Side-chain swaps in a nanobody against Reclinomonas americana CcmA

The target is the cytochrome c biogenesis ATP-binding export protein CcmA from Reclinomonas americana.

Target sequence: MNLTKIQNLTIHNITGIRSNKIIFQNINFSLEKGSLFIIQGSNGSGKTTLLKIISGLLPKSQGDIIINNNFISENYLKDSLFYMDSTPSFKEDITLLDYLIYWNTLYNGLQNISYEYIRTSLFQLGLSHLQNKKISTLSLGQKKRLLISKLLLTNKQLWILDEPLIGLDKYWIKIFSTILLKHCKRGGIIIMSTHTDLNIKKNTFLILNTTNKFIQTLNNLI

Starting nanobody, numbered sequentially rather than by an antibody scheme: QVKLEESGGGSVQTGGSLRLTCAASGRSSPLFYQGWFRQAPGKEREFVSGIEGNKGDEGYADSVKGRFTISRDNAKNTVDLQMNSLKPEDTAIYYCAADQIEDDDSSWELTLYWGQGTQVTVSS

The two are predicted to dock like this:
Amino acid sequence: MNLTKIQNLTIHNITGIRSNKIIFQNINFSLEKGSLFIIQGSNGSGKTTLLKIISGLLPKSQGDIIINNNFISENYLKDSLFYMDSTPSFKEDITLLDYLIYWNTLYNGLQNISYEYIRTSLFQLGLSHLQNKKISTLSLGQKKRLLISKLLLTNKQLWILDEPLIGLDKYWIKIFSTILLKHCKRGGIIIMSTHTDLNIKKNTFLILNTTNKFIQTLNNLI
Amino acid sequence: QVKLEESGGGSVQTGGSLRLTCAASGRSSPLFYQGWFRQAPGKEREFVSGIEGNKGDEGYADSVKGRFTISRDNAKNTVDLQMNSLKPEDTAIYYCAADQIEDDDSSWELTLYWGQGTQVTVSS
């Protein structure tokens, strides 16, 4: 697994349109490997639309996503990122353990199933006693922690996370912040939206603020 | 570095009770989640019980719910597992486990620690 294949990710002049309305235009920023990039703004300011466009889940109307100054195709992102939706969607009629086994198989292949590793991730997120329960029985916070267990199984360099902290109390936010910092330390790249303060040093992340329903321009932050 | 030591294992007849203790030493910050796993011969290691360091919320595997009680003593840095109404299927090596965030130089890493294990044998 090569967590550092992406050295630089540039969002160049990206415009997003939804339902024939311009949500934002002229979005520009660049990220180096190891960056935590936070998008802040009011609900309806286009944060989710921007995250989905970067993830390839929505089309961009203009602009480019440039990887390593075009030495890597933009199509690389479709197979190399992890996207977390703000509202998790599960096959709720399966157990937590079966859900994680399924995703471990998809990420790492059938020959690389480690049941002890899967059970350890559930333990670290306080879900071990629920491992044989159906996902439908979980609270929103427990569902978010299950997604974090899934995130621990991924080997994707780029994490795109939409409101991942909603539903977590400050204890679990601290755990999650540690996971984010470890990913960045290993050369990962994180783009996330949040209204919640992370309990991490400010010099470890960049912030992009959005201000209106119809974002006209976003600028890089320091 | 955190060191976990289990004690209280042994042999007991069906219906008996045992109390396991996990003592933690060498820690520089609070433990976040502590608990017990067990491994019977020929089987995979399985979760038994856990207790959250923040709120003290307890979790139990279905197979032990109502019979086992986990508790924590922060003054002694111990986590106990009171095991009542023991059955032969509870026979296993019991392992203590704990998470800690290590606050070293440039990283906050969550580290999982394991004890060496203690044998519990329940005879019919």

All structures and binding outcomes here are computed predictions, with nothing measured experimentally.

1. N54D, in CDR2, scores below the starting design, which remains the reference. The binder's N54 rests against target Y171, while the D54 variant cannot be placed reliably. The two side chains are nearly the same size, so a negative charge beside the aromatic ring may be the problem.

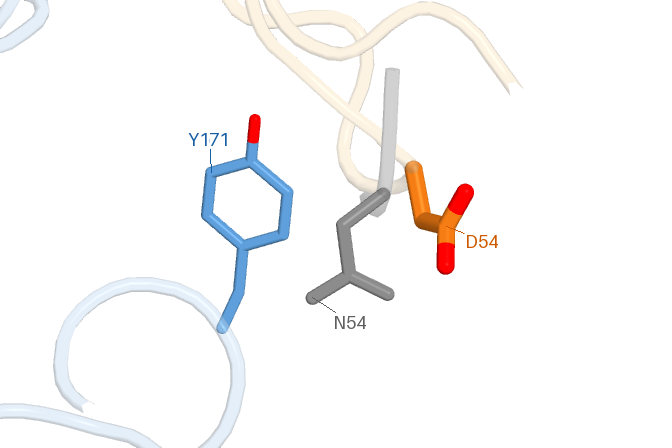
N54D beside target Y171, with the old side chain gray, the new one orange and the target's residues blue. Throughout, dashed lines are the polar contacts of just the one model drawn; some don't hold up in repeat predictions, and the text doesn't count them.

2. E58D, also in CDR2, is predicted to be tolerated, but brings no gain and is not kept. Neither acid holds a steady contact with CcmA, which probably explains why length matters little here. Elsewhere, binder I101 picks up target T178.

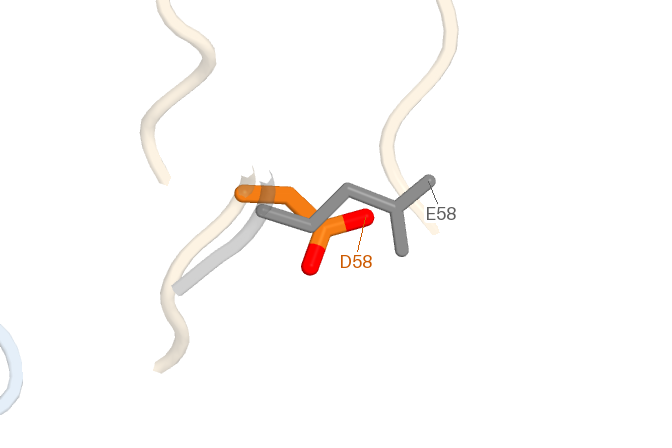
E58D, with no target residue near enough to draw.

3. N54W/L112S is disfavored by the calculation. In the reference, N54 meets target Y171, and L112 in CDR3 lies against T120 and F123 on a target helix. The variant has no dependable pose. Either the bulky tryptophan or the loss of leucine's hydrophobic surface could be responsible.

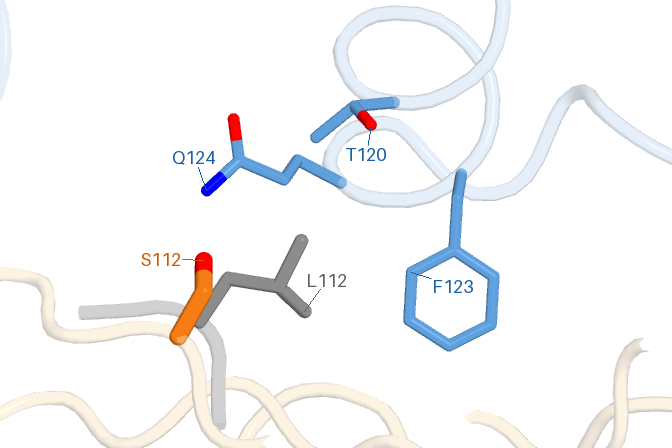
L112S near target T120, F123 and Q124, with the variant laid onto the earlier design's pose.

4. With K55I in CDR2, the modelled interface deteriorates. Binder K55 forms a salt bridge with D169 in a target loop, and isoleucine has no charge to offer. Losing that pairing is a plausible cause, although the variant's placement is too uncertain to tell.

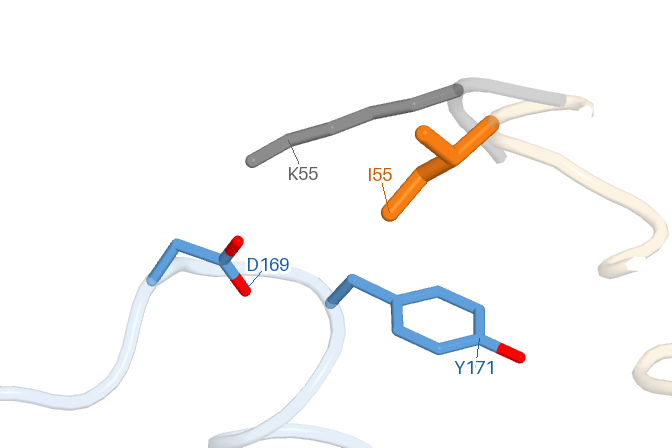
K55I with target D169 and Y171.

5. F32Y/S107D is less likely to bind, by the model. F32 in CDR1 sits against target Y171 and I175 and makes a backbone hydrogen bond to the former, while S107 in CDR3 touches target K185. The added hydroxyl may fit poorly in a hydrophobic contact, but with two swaps and no trustworthy pose, neither can be singled out.

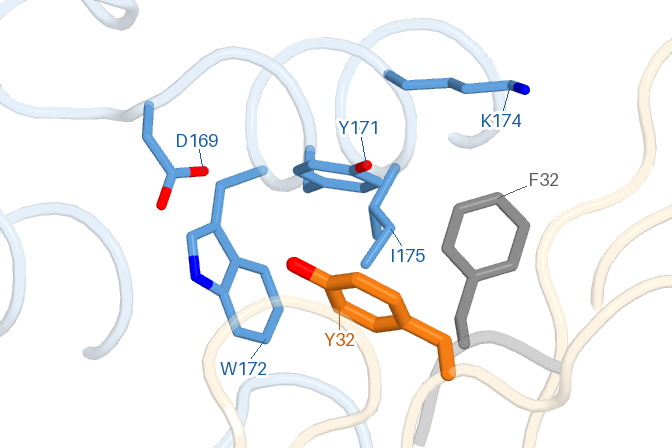
F32Y among target D169, Y171, W172, K174 and I175.

6. Q100V, in CDR3, scores above the starting design and becomes the reference. Neither side chain steadily touches the target, but binder D99 gains a hydrogen bond to target Q124, and binder W108 now meets target K174. The effect looks indirect: a beta-branched valine may restrict the loop in a way that positions its neighbors better.

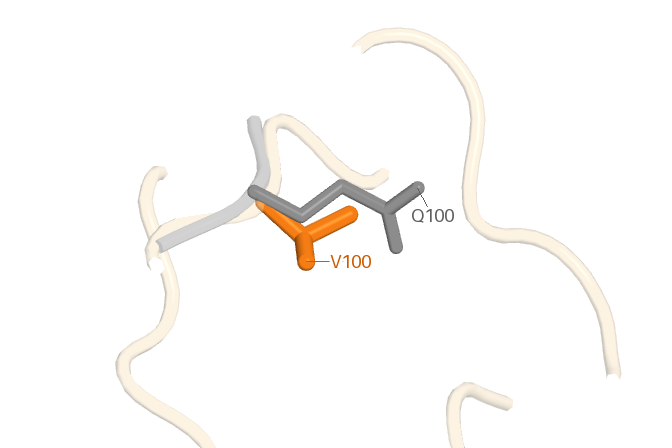
Q100V, with no target residue within drawing range.

7. E58D, now on the V100 background, scores level with the reference and is set aside. Position 58 still has no lasting contact. The salt bridge from binder D62 to target K133 disappears, as does the contact of binder W108 with target T178, suggesting that neither is essential.

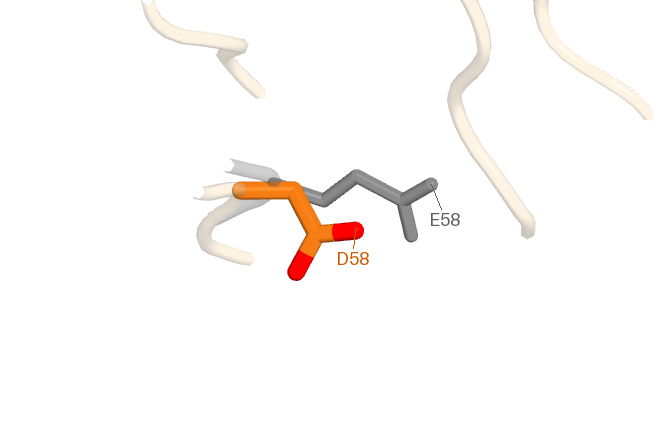
E58D, with no target residue close enough to show.

8. Y33R, in CDR1, is predicted to be damaging. The tyrosine lies against target F123 and G126, and the model finds no convincing arrangement for the arginine variant. In this background, a flexible, charged side chain apparently cannot replace the ring's packing.

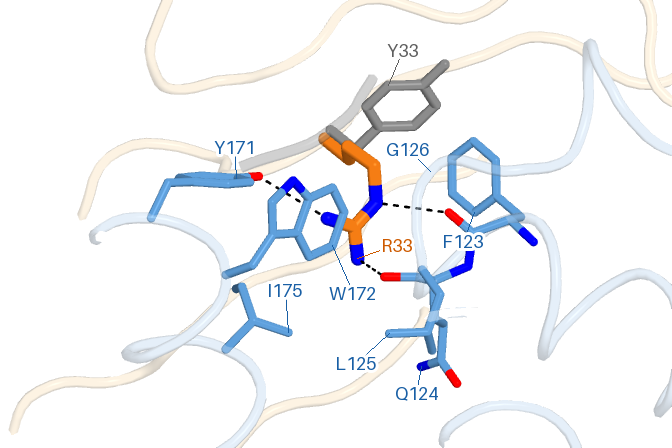
Y33R with target F123, Q124, L125, G126, Y171, W172 and I175.

9. N54V scores below the reference. Valine replaces the asparagine next to target Y171, and the pose becomes uncertain. Since an acid and a small hydrophobic residue both do worse here, charge alone cannot be the explanation. Asparagine's neutral amide or its backbone preferences may suit this part of CDR2.

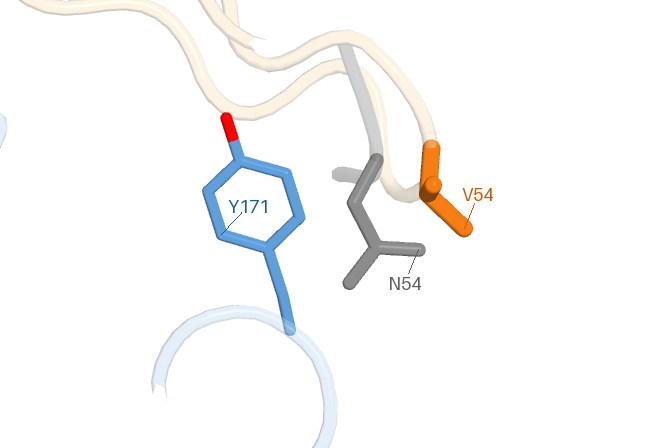
N54V next to target Y171.

10. D99S, in CDR3, is favored by the calculation and carried forward. Serine still touches target Q124 but gives up aspartate's hydrogen bond to it. The pose shifts: binder L110 gains a backbone hydrogen bond to that glutamine, while binder F32, I101 and W108 leave target K174. The benefit may come from this repositioning more than from serine's own contact.

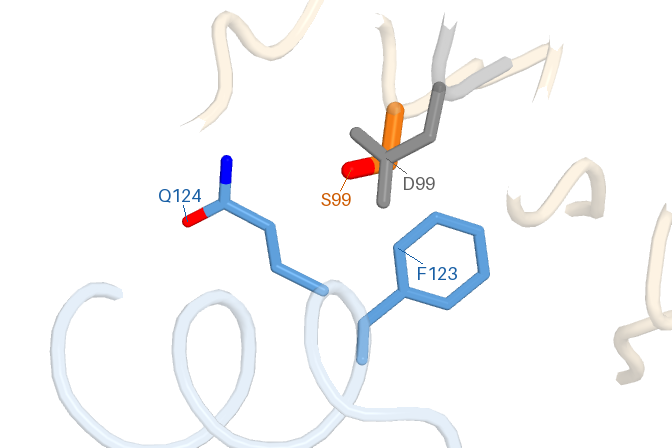
D99S with target F123 and Q124.

11. N54S/A97W scores far below the reference. Binder N54 borders target Y171, A97 in CDR3 sits against target F123, and no reliable complex emerges once both are replaced. A tryptophan could well crowd the space that alanine occupies, but other swaps at 54 have also cost something, so both may contribute.

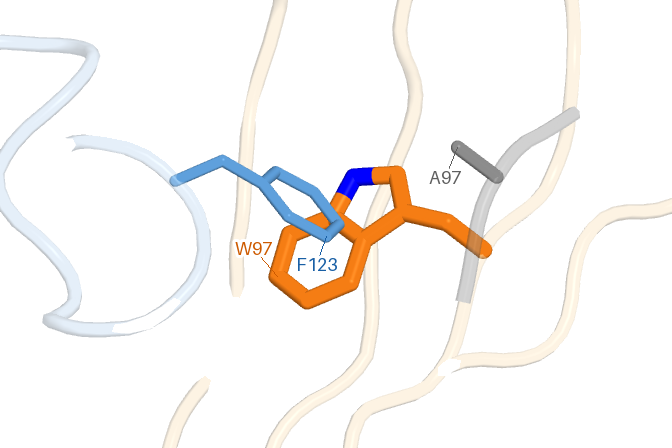
A97W beside target F123.

12. A97L/S99N leaves the modelled interface about as good as before, and the reference stands. L97 keeps the contact with target F123, so there seems to be room for more than alanine. N99 hydrogen-bonds to the backbone of target Q124. Elsewhere, binder L110 loses its hold on that residue and binder E52 its hydrogen bond to target W172, while new packing appears at target Y115, K174 and T178. These changes may simply cancel.

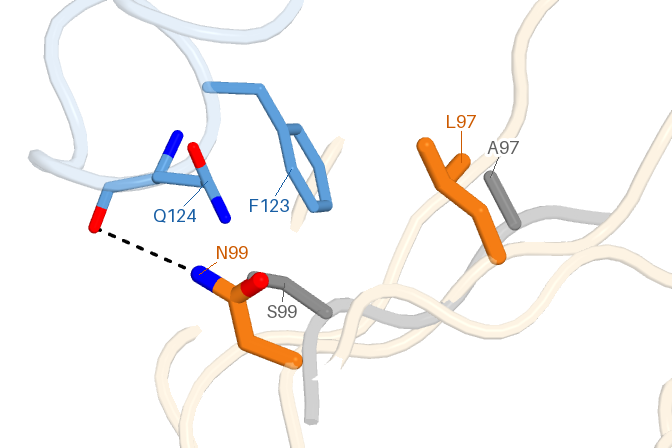
A97L/S99N with target F123 and Q124.

13. W108L, in CDR3, is predicted to be tolerated and is not retained. The tryptophan only grazes target I179 and K182, whereas leucine settles against target T178 and L181. Binder I101 regains target K174, but binder L110 loses its backbone hydrogen bond to target Q124. A large aromatic seems unnecessary at 108 in this setting.

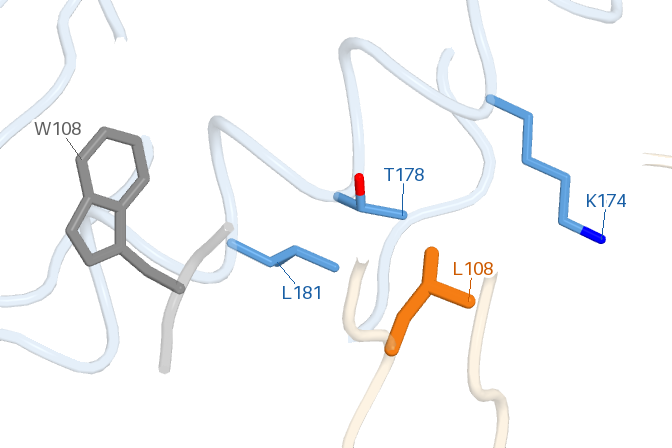
W108L near target K174, T178 and L181, with the old binder laid onto the new pose.

14. With Y33R/E109P, the modelled interface improves, giving a new reference. R33 preserves the packing against target F123 and G126 and adds a hydrogen bond to the F123 backbone. In CDR3, E109 only brushes target L152 and K182, while proline rests on L152, a sensible partner for its nonpolar ring. Binder W108 gains target H183, and binder N54 leaves target Y171. Y33R alone was disfavored in variant 8, so its value appears to depend on context, perhaps the proline or the pose adopted with S99. Neither swap can take sole credit.

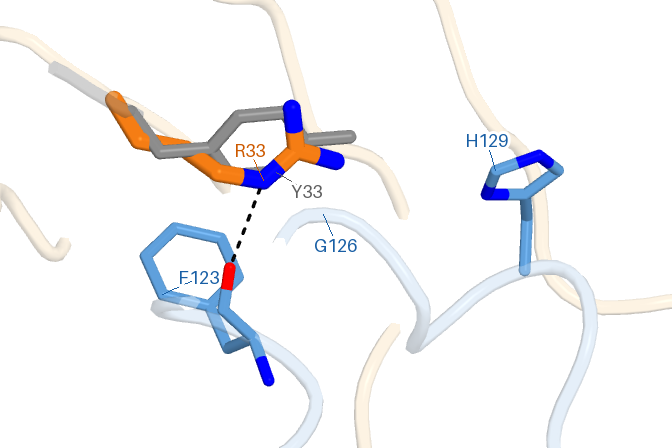
Y33R with target F123, G126 and H129.

15. E58D/S99D is predicted to be advantageous, and both swaps are kept. D58 makes a backbone hydrogen bond to target H129, and the restored D99 again hydrogen-bonds to target Q124. Binder I101 gains a backbone hydrogen bond to target K182, and binder W108 reaches target I179. Binder R33 trades target G126 for W172, while binder F32 loses its contact with target Q124 and its backbone bond to target Y171. E58D was neutral earlier and serine was preferred at 99, so the gain probably depends on the pairing or on the changed background.

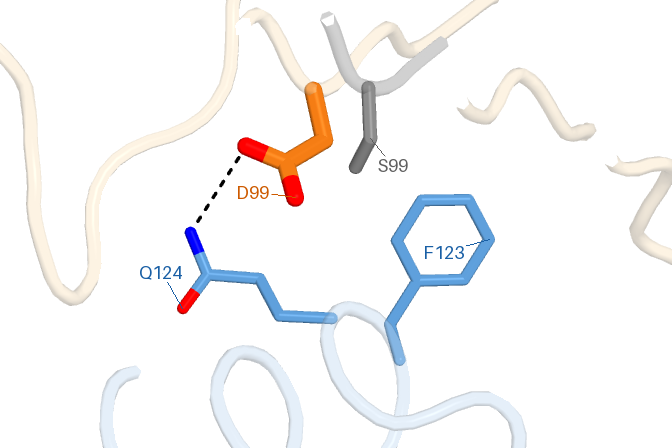
S99D with target F123 and Q124.

16. G59F/W108T is about as likely to bind as the reference, by the model, and is not adopted. In CDR2, phenylalanine lies against target H129, which glycine hardly reaches, though binder D58 loses its backbone bond there. Threonine gives up the tryptophan's packing on target L152, I179 and K182, while binder D104 gains a backbone hydrogen bond to that lysine. Added contact in one loop may offset the loss in the other.

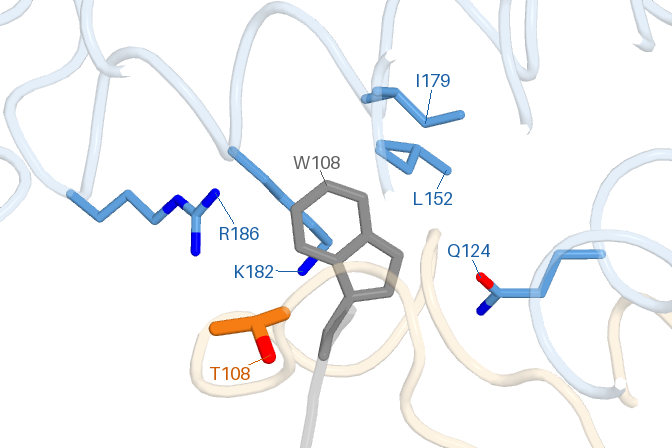
W108T with target Q124, L152, I179, K182 and R186.

The best design overall is variant 15, which carries Y33R/E58D/Q100V/E109P relative to the start. It scores far above the starting nanobody, and its interface is predicted with confidence.

Final sequence: QVKLEESGGGSVQTGGSLRLTCAASGRSSPLFRQGWFRQAPGKEREFVSGIEGNKGDDGYADSVKGRFTISRDNAKNTVDLQMNSLKPEDTAIYYCAADVIEDDDSSWPLTLYWGQGTQVTVSS

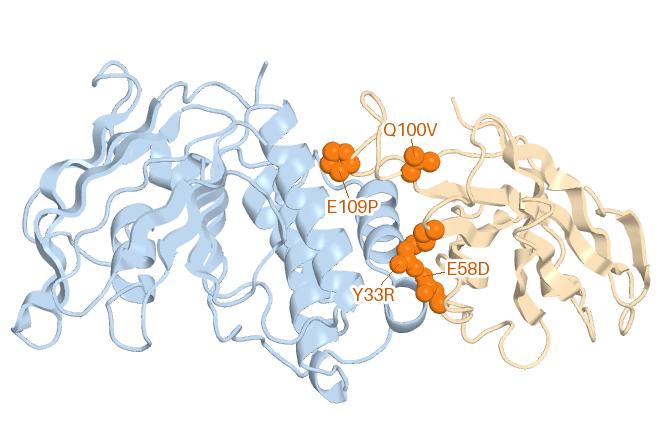
The whole final complex, with the target pale blue, the binder pale orange and the side chains that differ from the start as orange spheres.

The predictions favor a binder that surrounds target F123 with aromatic and aliphatic side chains, here framework F37 and F47 and CDR3 L112, with R33 bonding to its backbone. Neighboring target Q124 takes polar partners, supplied by binder D99 and a backbone bond from L110. Around target Y171 and I175, the favored design has phenylalanine at 32, with binder E52 and K55 also meeting the tyrosine. Binder E44 pairs with target R119, and binder D58 bonds to target H129.

In CDR3, the calculation favors largely nonpolar residues: I101 against target I175 and T178, P109 and L110 around target L152, and V100 as apparent indirect support. Position 108 is more permissive, accepting leucine, or threonine when paired with F59.

The predictions argue against aspartate or valine at binder position 54 and isoleucine at 55, and against the pairs N54W/L112S, F32Y/S107D and especially N54S/A97W. Preferences at 33, 58 and 99 change with the surrounding sequence, so swaps there are best judged in combination.